An arginine flanked by two aspartates forms a charged loop on our target, a putative bacteriophage related protein from Lactobacillaceae. The site also takes in a run of basic residues and several strands bearing hydrophobic side chains. Our binder is a 119-residue nanobody.

Target sequence: MEPIFALKWLKLLVSENKFLLVKRKASHASPVTKEMVKLIVNDLSMKDFVKSEKDRDFPNEYVWIYETTFRIKYYIKFKFINKGQEILFISFHEALY

Starting nanobody: EVQLVESGGGLVQPGGSLRLSCAASGFDIYDYEMSWVRQAPGKGLEWIGRIYSEDIKEYNPSLKSLVTISRDNSKNTLYLQMNSLRAEDTATYYCARDSYEGGYGDDIWGQGTTVTVSS

Co-folded model of the target and the binder:
């Protein structure tokens, strides 16, 4: 799947509330709300694309990584689940250097 | 000290069921991705599944119909329910604190519990 098509599909699924957001207490970043996810994803473009890589545990699937500034810098890592019908946000938090 | 200790392994007949436990100490399992992994005799590691902080779960597609991962945060314990066991499910089963978000990790593993599926 080309990155531009993956981005368009991400935006569609997120606009339809077809996404799951993993929350981690071990992260020092403030948790994002589902409302913030929708706003930030709506503002994403291909300039924010970092890379795609094979999923460690699903070798025929890809994980997609974006970094974008929406007041602060965010690190976003997601994959498609449920036969491409939902998004799992593996990471969605302030990018810490 | 951070530790993971698996238990509940043993001999089970084909078609049987077994629940494995993984007791964690030194950290709260709710705060981490936790995985089950197995290794059949003479084979490589096979990832079984993962549980995330919000009860979100992912499973190896080849095992999805056989297994259920759960946890009890009050006991700081991760579980693997296995059903309809077959001889090929004979393996050592490990729980692990997974570093999936941070990339490929060498985080904390238990010492394993052995399951033998045999008549």

Every structure and outcome here reflects a computed view of the interface, and none was measured in a lab. Residues are numbered sequentially along each chain, not by an antibody scheme. Each round mutates the best design so far, called the reference, and is judged against it.

## Round 1: Lysine at 50

What does R50K do in the binder's CDR2? It ranks worse than the starting design. Arg50 forms a salt bridge with target Asp57, while the lysine variant cannot be placed reliably. Lysine keeps the charge, so arginine's reach or forked tip may matter.

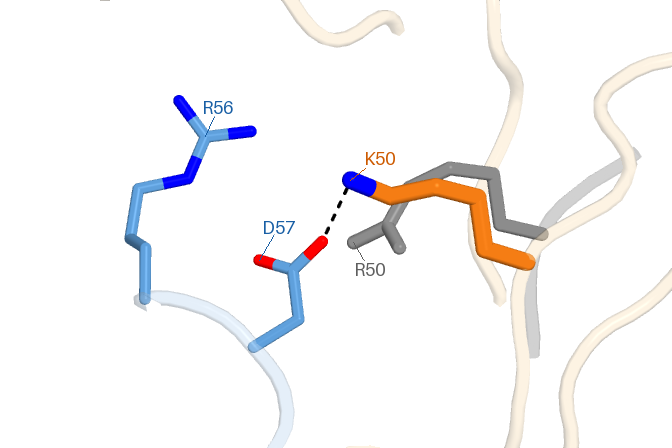
R50K beside target Arg56 and Asp57, with the old side chain gray, the new one orange and target residues blue. Only one of the repeated predictions is pictured each time, with dashes for its possible hydrogen bonds; only those that persist from model to model count as bonds in the text.

## Round 2: Two tyrosines

How does Y52I+Y100S fare? Predicted affinity is lower. Binder Tyr52 rests against target Val22 and Leu88, while Tyr100 hydrogen-bonds to target Asp55 and touches Arg56 and Ile90. Smaller side chains probably cover less of this surface, but the variant's placement is uncertain and neither mutation is isolated.

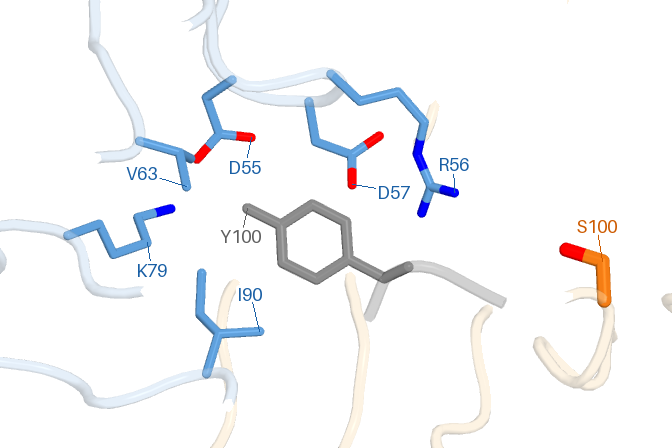
Y100S, laid onto the reference pose, near target Asp55, Arg56, Lys79 and Ile90.

## Round 3: Two glutamates

What comes of E58K+E101M? The pair is predicted to destabilize the complex. Binder Glu58 and Glu101 form salt bridges with target Lys79 and Arg24, respectively. No dependable structure emerges, but lysine could repel Lys79, and methionine has no charge to offer Arg24.

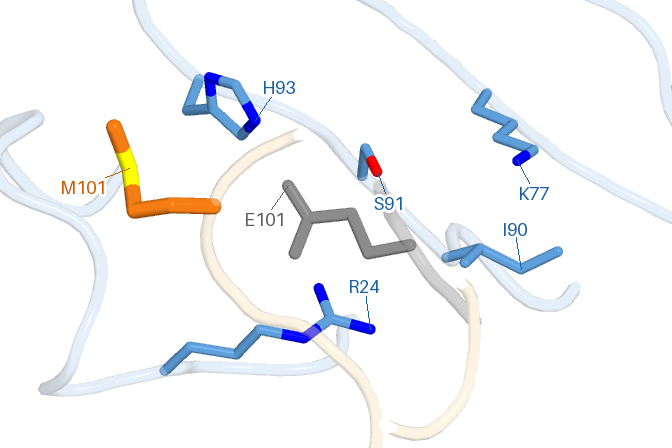
E101M, laid onto the reference pose, among target Arg24, Ile90, Ser91 and His93.

## Round 4: Valine and leucine in CDR2

Does I56V+E58L suit the site? It ranks worse. Binder Ile56 lies against target Leu20 and Leu88, and valine is a carbon shorter. Leucine at 58 cannot keep the salt bridge to target Lys79. Either could be responsible, since the model settles on no clear arrangement.

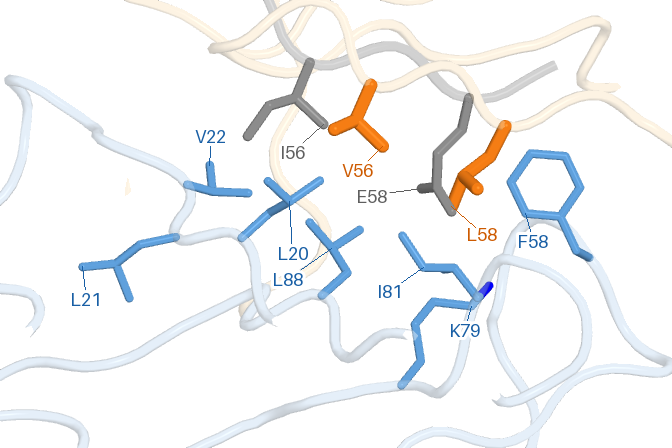
I56V+E58L near target Leu20, Phe58, Lys79 and Leu88.

## Round 5: Histidine at 50

What about R50H? It is expected to reduce affinity, so the starting design remains the reference. This variant also lacks a trustworthy placement. Histidine is short and mostly neutral, and together with the lysine result this suggests that target Asp57 is best met by arginine.

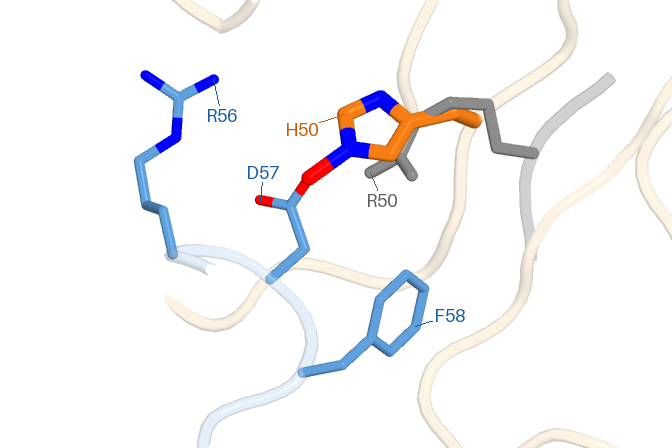
R50H beside target Arg56, Asp57 and Phe58.

## Round 6: An amide at 54

What happens with E54Q? It ranks better and becomes the reference. Binder Glu54 leaned on target Lys23 without forming a salt bridge. Gln54 keeps that contact, touches Val22 and hydrogen-bonds to the backbone of Leu21. An amide can donate a hydrogen bond where a carboxylate cannot, which may explain the gain.

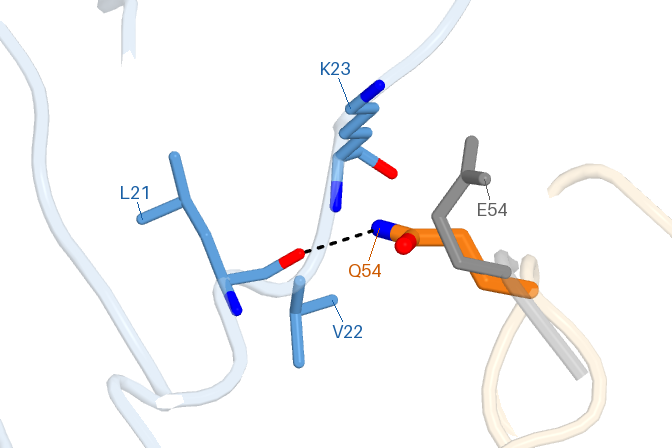
E54Q alongside target Leu21, Val22 and Lys23.

## Round 7: A ring at 106

How does CDR3 respond to D106Y? Predicted affinity is much higher, and the mutation is kept. Binder Asp106 had no consistent partner, whereas Tyr106 lies against target Arg56 and hydrogen-bonds to it. Tyrosine suits arginine, offering a flat ring and a polar hydroxyl. That apparently outweighs binder Arg50 now sitting near the target's positive Lys79.

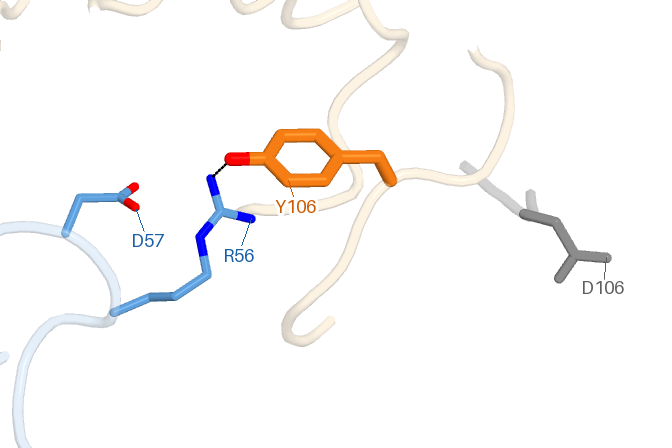
D106Y near target Arg56 and Asp57, with the old binder laid onto the new pose.

## Round 8: Positions 100 and 104

Where does Y100L+Y104D land? It ranks far worse. In the reference, binder Tyr100 hydrogen-bonds to target Asp55 and Lys79, while Tyr104 only grazes Arg56. That makes Tyr100 the likelier loss, though the variant's geometry is unresolved and this round cannot separate the two.

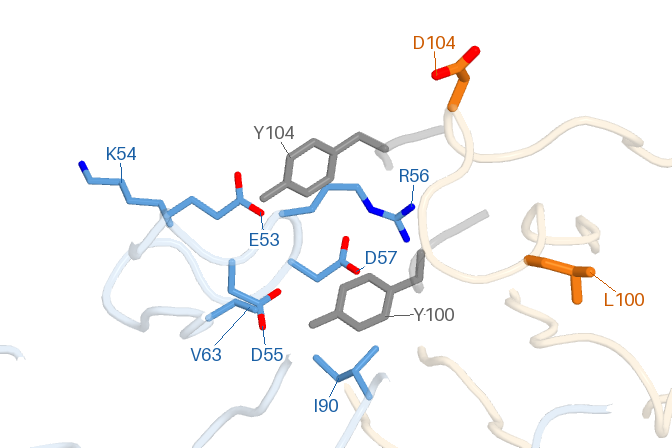
Y100L+Y104D, laid onto the reference pose, near target Glu53, Asp55, Arg56 and Ile90.

## Round 9: Positions 53 and 105

What is the effect of S53L+G105D? It is predicted to stabilize the complex, and both mutations carry forward. Binder Ser53 hydrogen-bonded to the backbone of target Lys23. Leu53 instead rests against Arg24, whose long side chain offers some nonpolar surface, while binder Gln54 loses touch with Val22. Position 105 only brushes target Arg56 before and after, though a negative charge nearby could help. The credit cannot be divided.

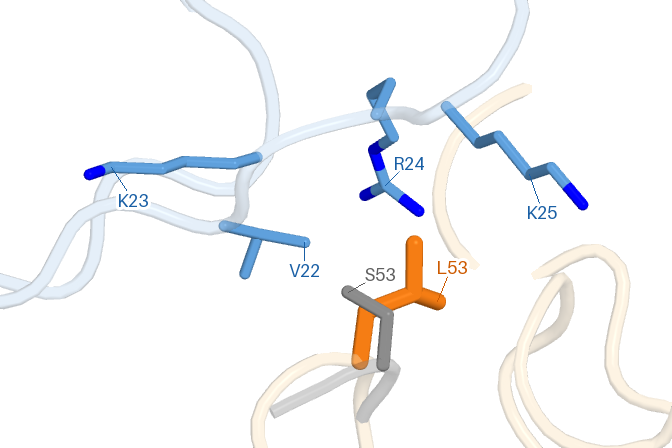
S53L beside target Val22, Lys23, Arg24 and Lys25.

## Round 10: Positions 31 and 100

How does D31Y+Y100N compare? Predicted affinity is far lower. Binder Tyr31 still touches target Lys25 but lacks the salt bridge that aspartate made. Asn100 gives up tyrosine's contacts with target Asp55, Lys79 and Ile90 for a backbone hydrogen bond with Lys77. The salt bridge from binder Asp98 to target Arg56 also goes, so several losses may contribute.

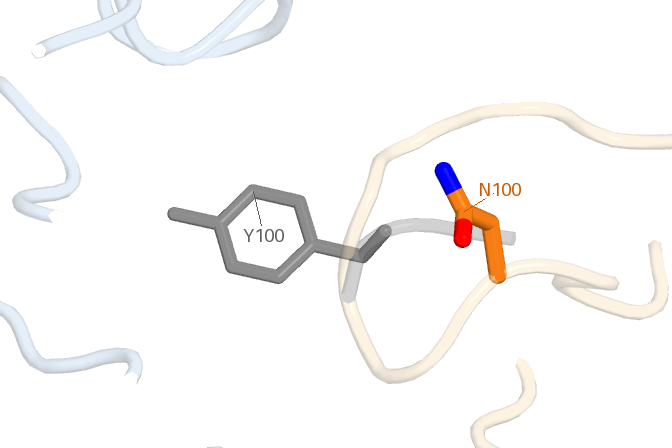
Y100N, with the old binder laid onto the new pose.

## Round 11: Positions 52 and 59

What does Y52W+Y59K bring? It is expected to reduce affinity sharply. Binder Trp52 keeps target Val22 and Leu88 and adds Ile90, while position 59 stays at the fringe of Phe58. However, target Lys79 loses its packing with binder Glu58 and its hydrogen bond with Tyr100. Either mutation might be disturbing these neighbors.

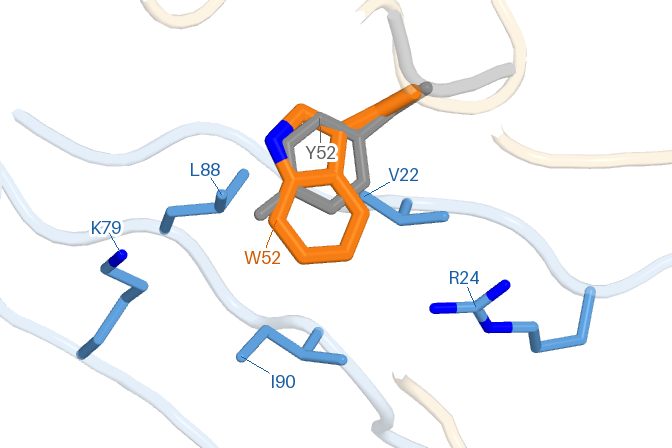
Y52W among target Val22, Lys79, Leu88 and Ile90.

## Round 12: Glycine at 101

What follows from E101G? The design ranks far worse. Binder Glu101 pairs with target Arg24, hydrogen-bonds to Ser91 and His93, and lies against Ile90. The variant has no reliable placement, plausibly because glycine removes that side chain and loosens the loop.

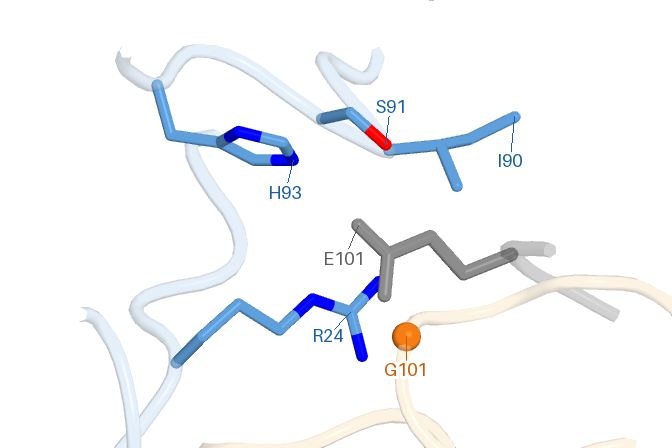
E101G, laid onto the reference pose, near target Arg24, Ile90, Ser91 and His93.

## Round 13: Valine at 56

How does I56V do alone? It is predicted to destabilize the complex greatly. Binder Ile56 now nestles against target Leu20, Val22 and Leu88, whereas valine scarcely reaches the leucines. This hydrophobic patch seems sensitive to the loss of even one carbon.

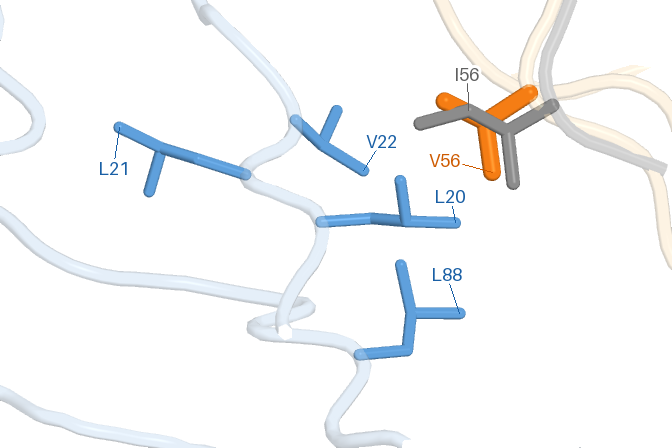
I56V facing target Leu20, Val22 and Leu88.

## Round 14: Positions 56 and 104

And I56L+Y104N? This pair ranks worse. Binder Leu56 holds target Leu20 and Leu88 but misses Val22, and Glu58 loses its packing against Lys79. Asn104 retains a backbone hydrogen bond with target Arg56, but not tyrosine's packing there or its hydrogen bond to Glu53. Isoleucine's branching may fit the patch better, though the pair cannot prove it.

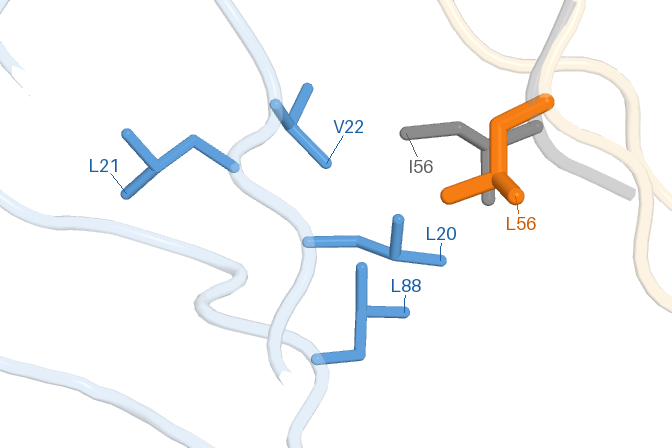
I56L facing target Leu20, Val22 and Leu88.

## Round 15: Leucine at 100

What does Y100L do by itself? Predicted affinity is much lower. Binder Tyr100 engaged target Asp55, Lys79 and Ile90, but leucine, with neither ring nor hydroxyl, finds no lasting contact. Salt bridges from binder Asp98 to target Arg56 and from Glu101 to Arg24 also vanish, suggesting that Tyr100 helps position CDR3.

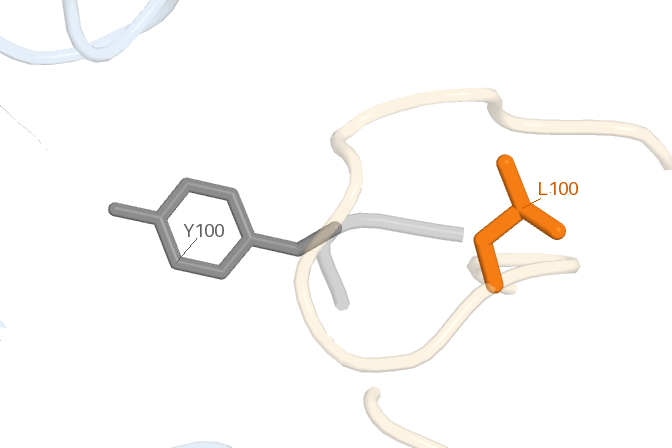
Y100L, with the old binder laid onto the new pose.

## Round 16: Positions 54 and 106

How does Q54W+Y106Q turn out? It ranks far worse. Binder Gln54 hydrogen-bonds to the backbone of target Lys23, and Tyr106 covers Arg56. Tryptophan may be too bulky, or glutamine a poor substitute for a ring, but the modelled complex is too uncertain to say.

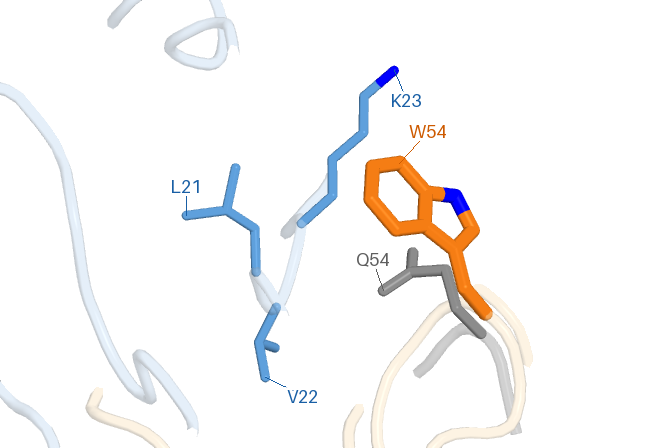
Q54W alongside target Leu21, Val22 and Lys23.

## Round 17: Aspartate at 104

What does Y104D do alone? Predicted affinity is about unchanged, and the reference stays. Binder Asp104 loses the hydrogen bond to target Glu53 and the packing against Arg56, but keeps the backbone hydrogen bond with Arg56. The ring thus looks dispensable, which points toward the other mutations in rounds 8 and 14.

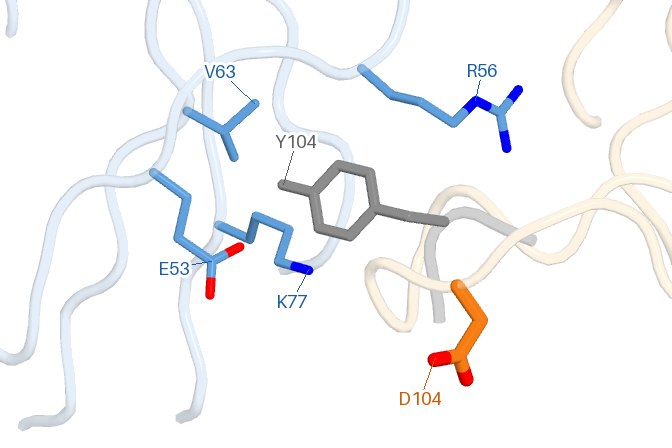
Y104D near target Glu53, Arg56, Val63 and Lys77.

## Round 18: Aspartate at 59

Where does Y59D leave the design? It is expected to reduce affinity greatly. Binder residue 59 only skims target Phe58 either way, so its own contacts do not explain the result. Elsewhere, binder Glu58 comes near the similarly charged target Asp55 and Tyr106 gains a hydrogen bond to Asp57, hinting at a shifted interface.

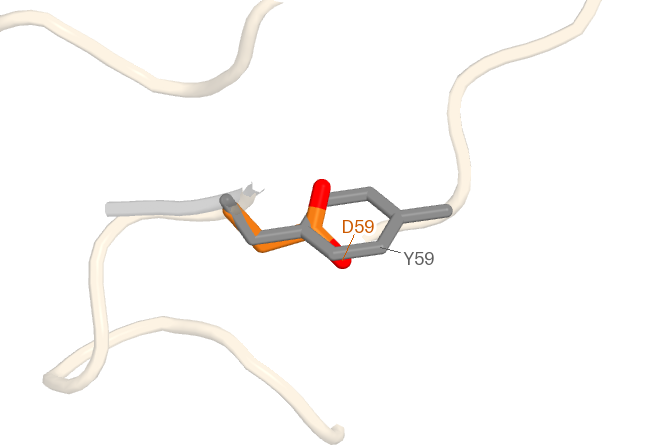
Y59D in the binder's CDR2.

## What this target wants

The best design comes from round 9. It carries S53L+E54Q+G105D+D106Y, ranks far better than the start and has a confidently predicted interface.

Final nanobody: EVQLVESGGGLVQPGGSLRLSCAASGFDIYDYEMSWVRQAPGKGLEWIGRIYLQDIKEYNPSLKSLVTISRDNSKNTLYLQMNSLRAEDTATYYCARDSYEGGYDYDIWGQGTTVTVSS

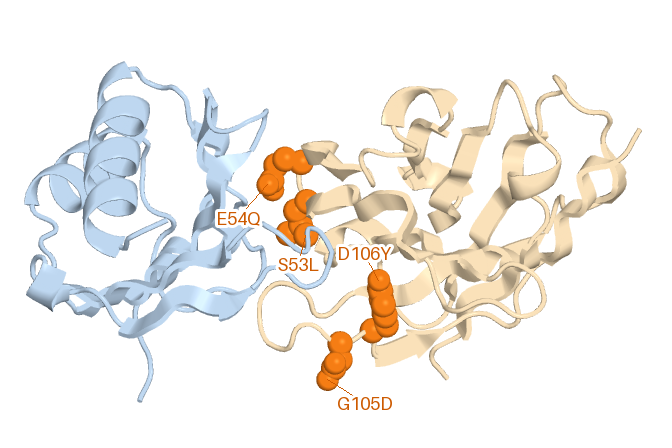
The final complex, with the target pale blue, the binder pale orange and side chains that differ from the start as orange spheres.

At the target's charged loop, the predictions favor tyrosines: binder Tyr106 against Arg56, and Tyr100 linking Asp55 with Lys79. They also favor opposite charges, with binder Glu101 at target Arg24 and Arg50 at Asp57. Binder Glu58 and Asp31 pair with target Lys79 and Lys25, though neither was mutated alone.

For the target's hydrophobic patch of Leu20, Val22 and Leu88, the preferred binder residue is Ile56, with Tyr52 alongside. Glutamine is favored over glutamate at 54, next to the target backbone, and Leu53 and Asp105 are supported as a pair. Position 104 tolerates aspartate.

The predictions argue against shortening Ile56, stripping Tyr100 or Glu101 of their polar groups, and swapping Arg50 for lysine or histidine. They also disfavor aspartate at 59, even though that position makes almost no contact with the target.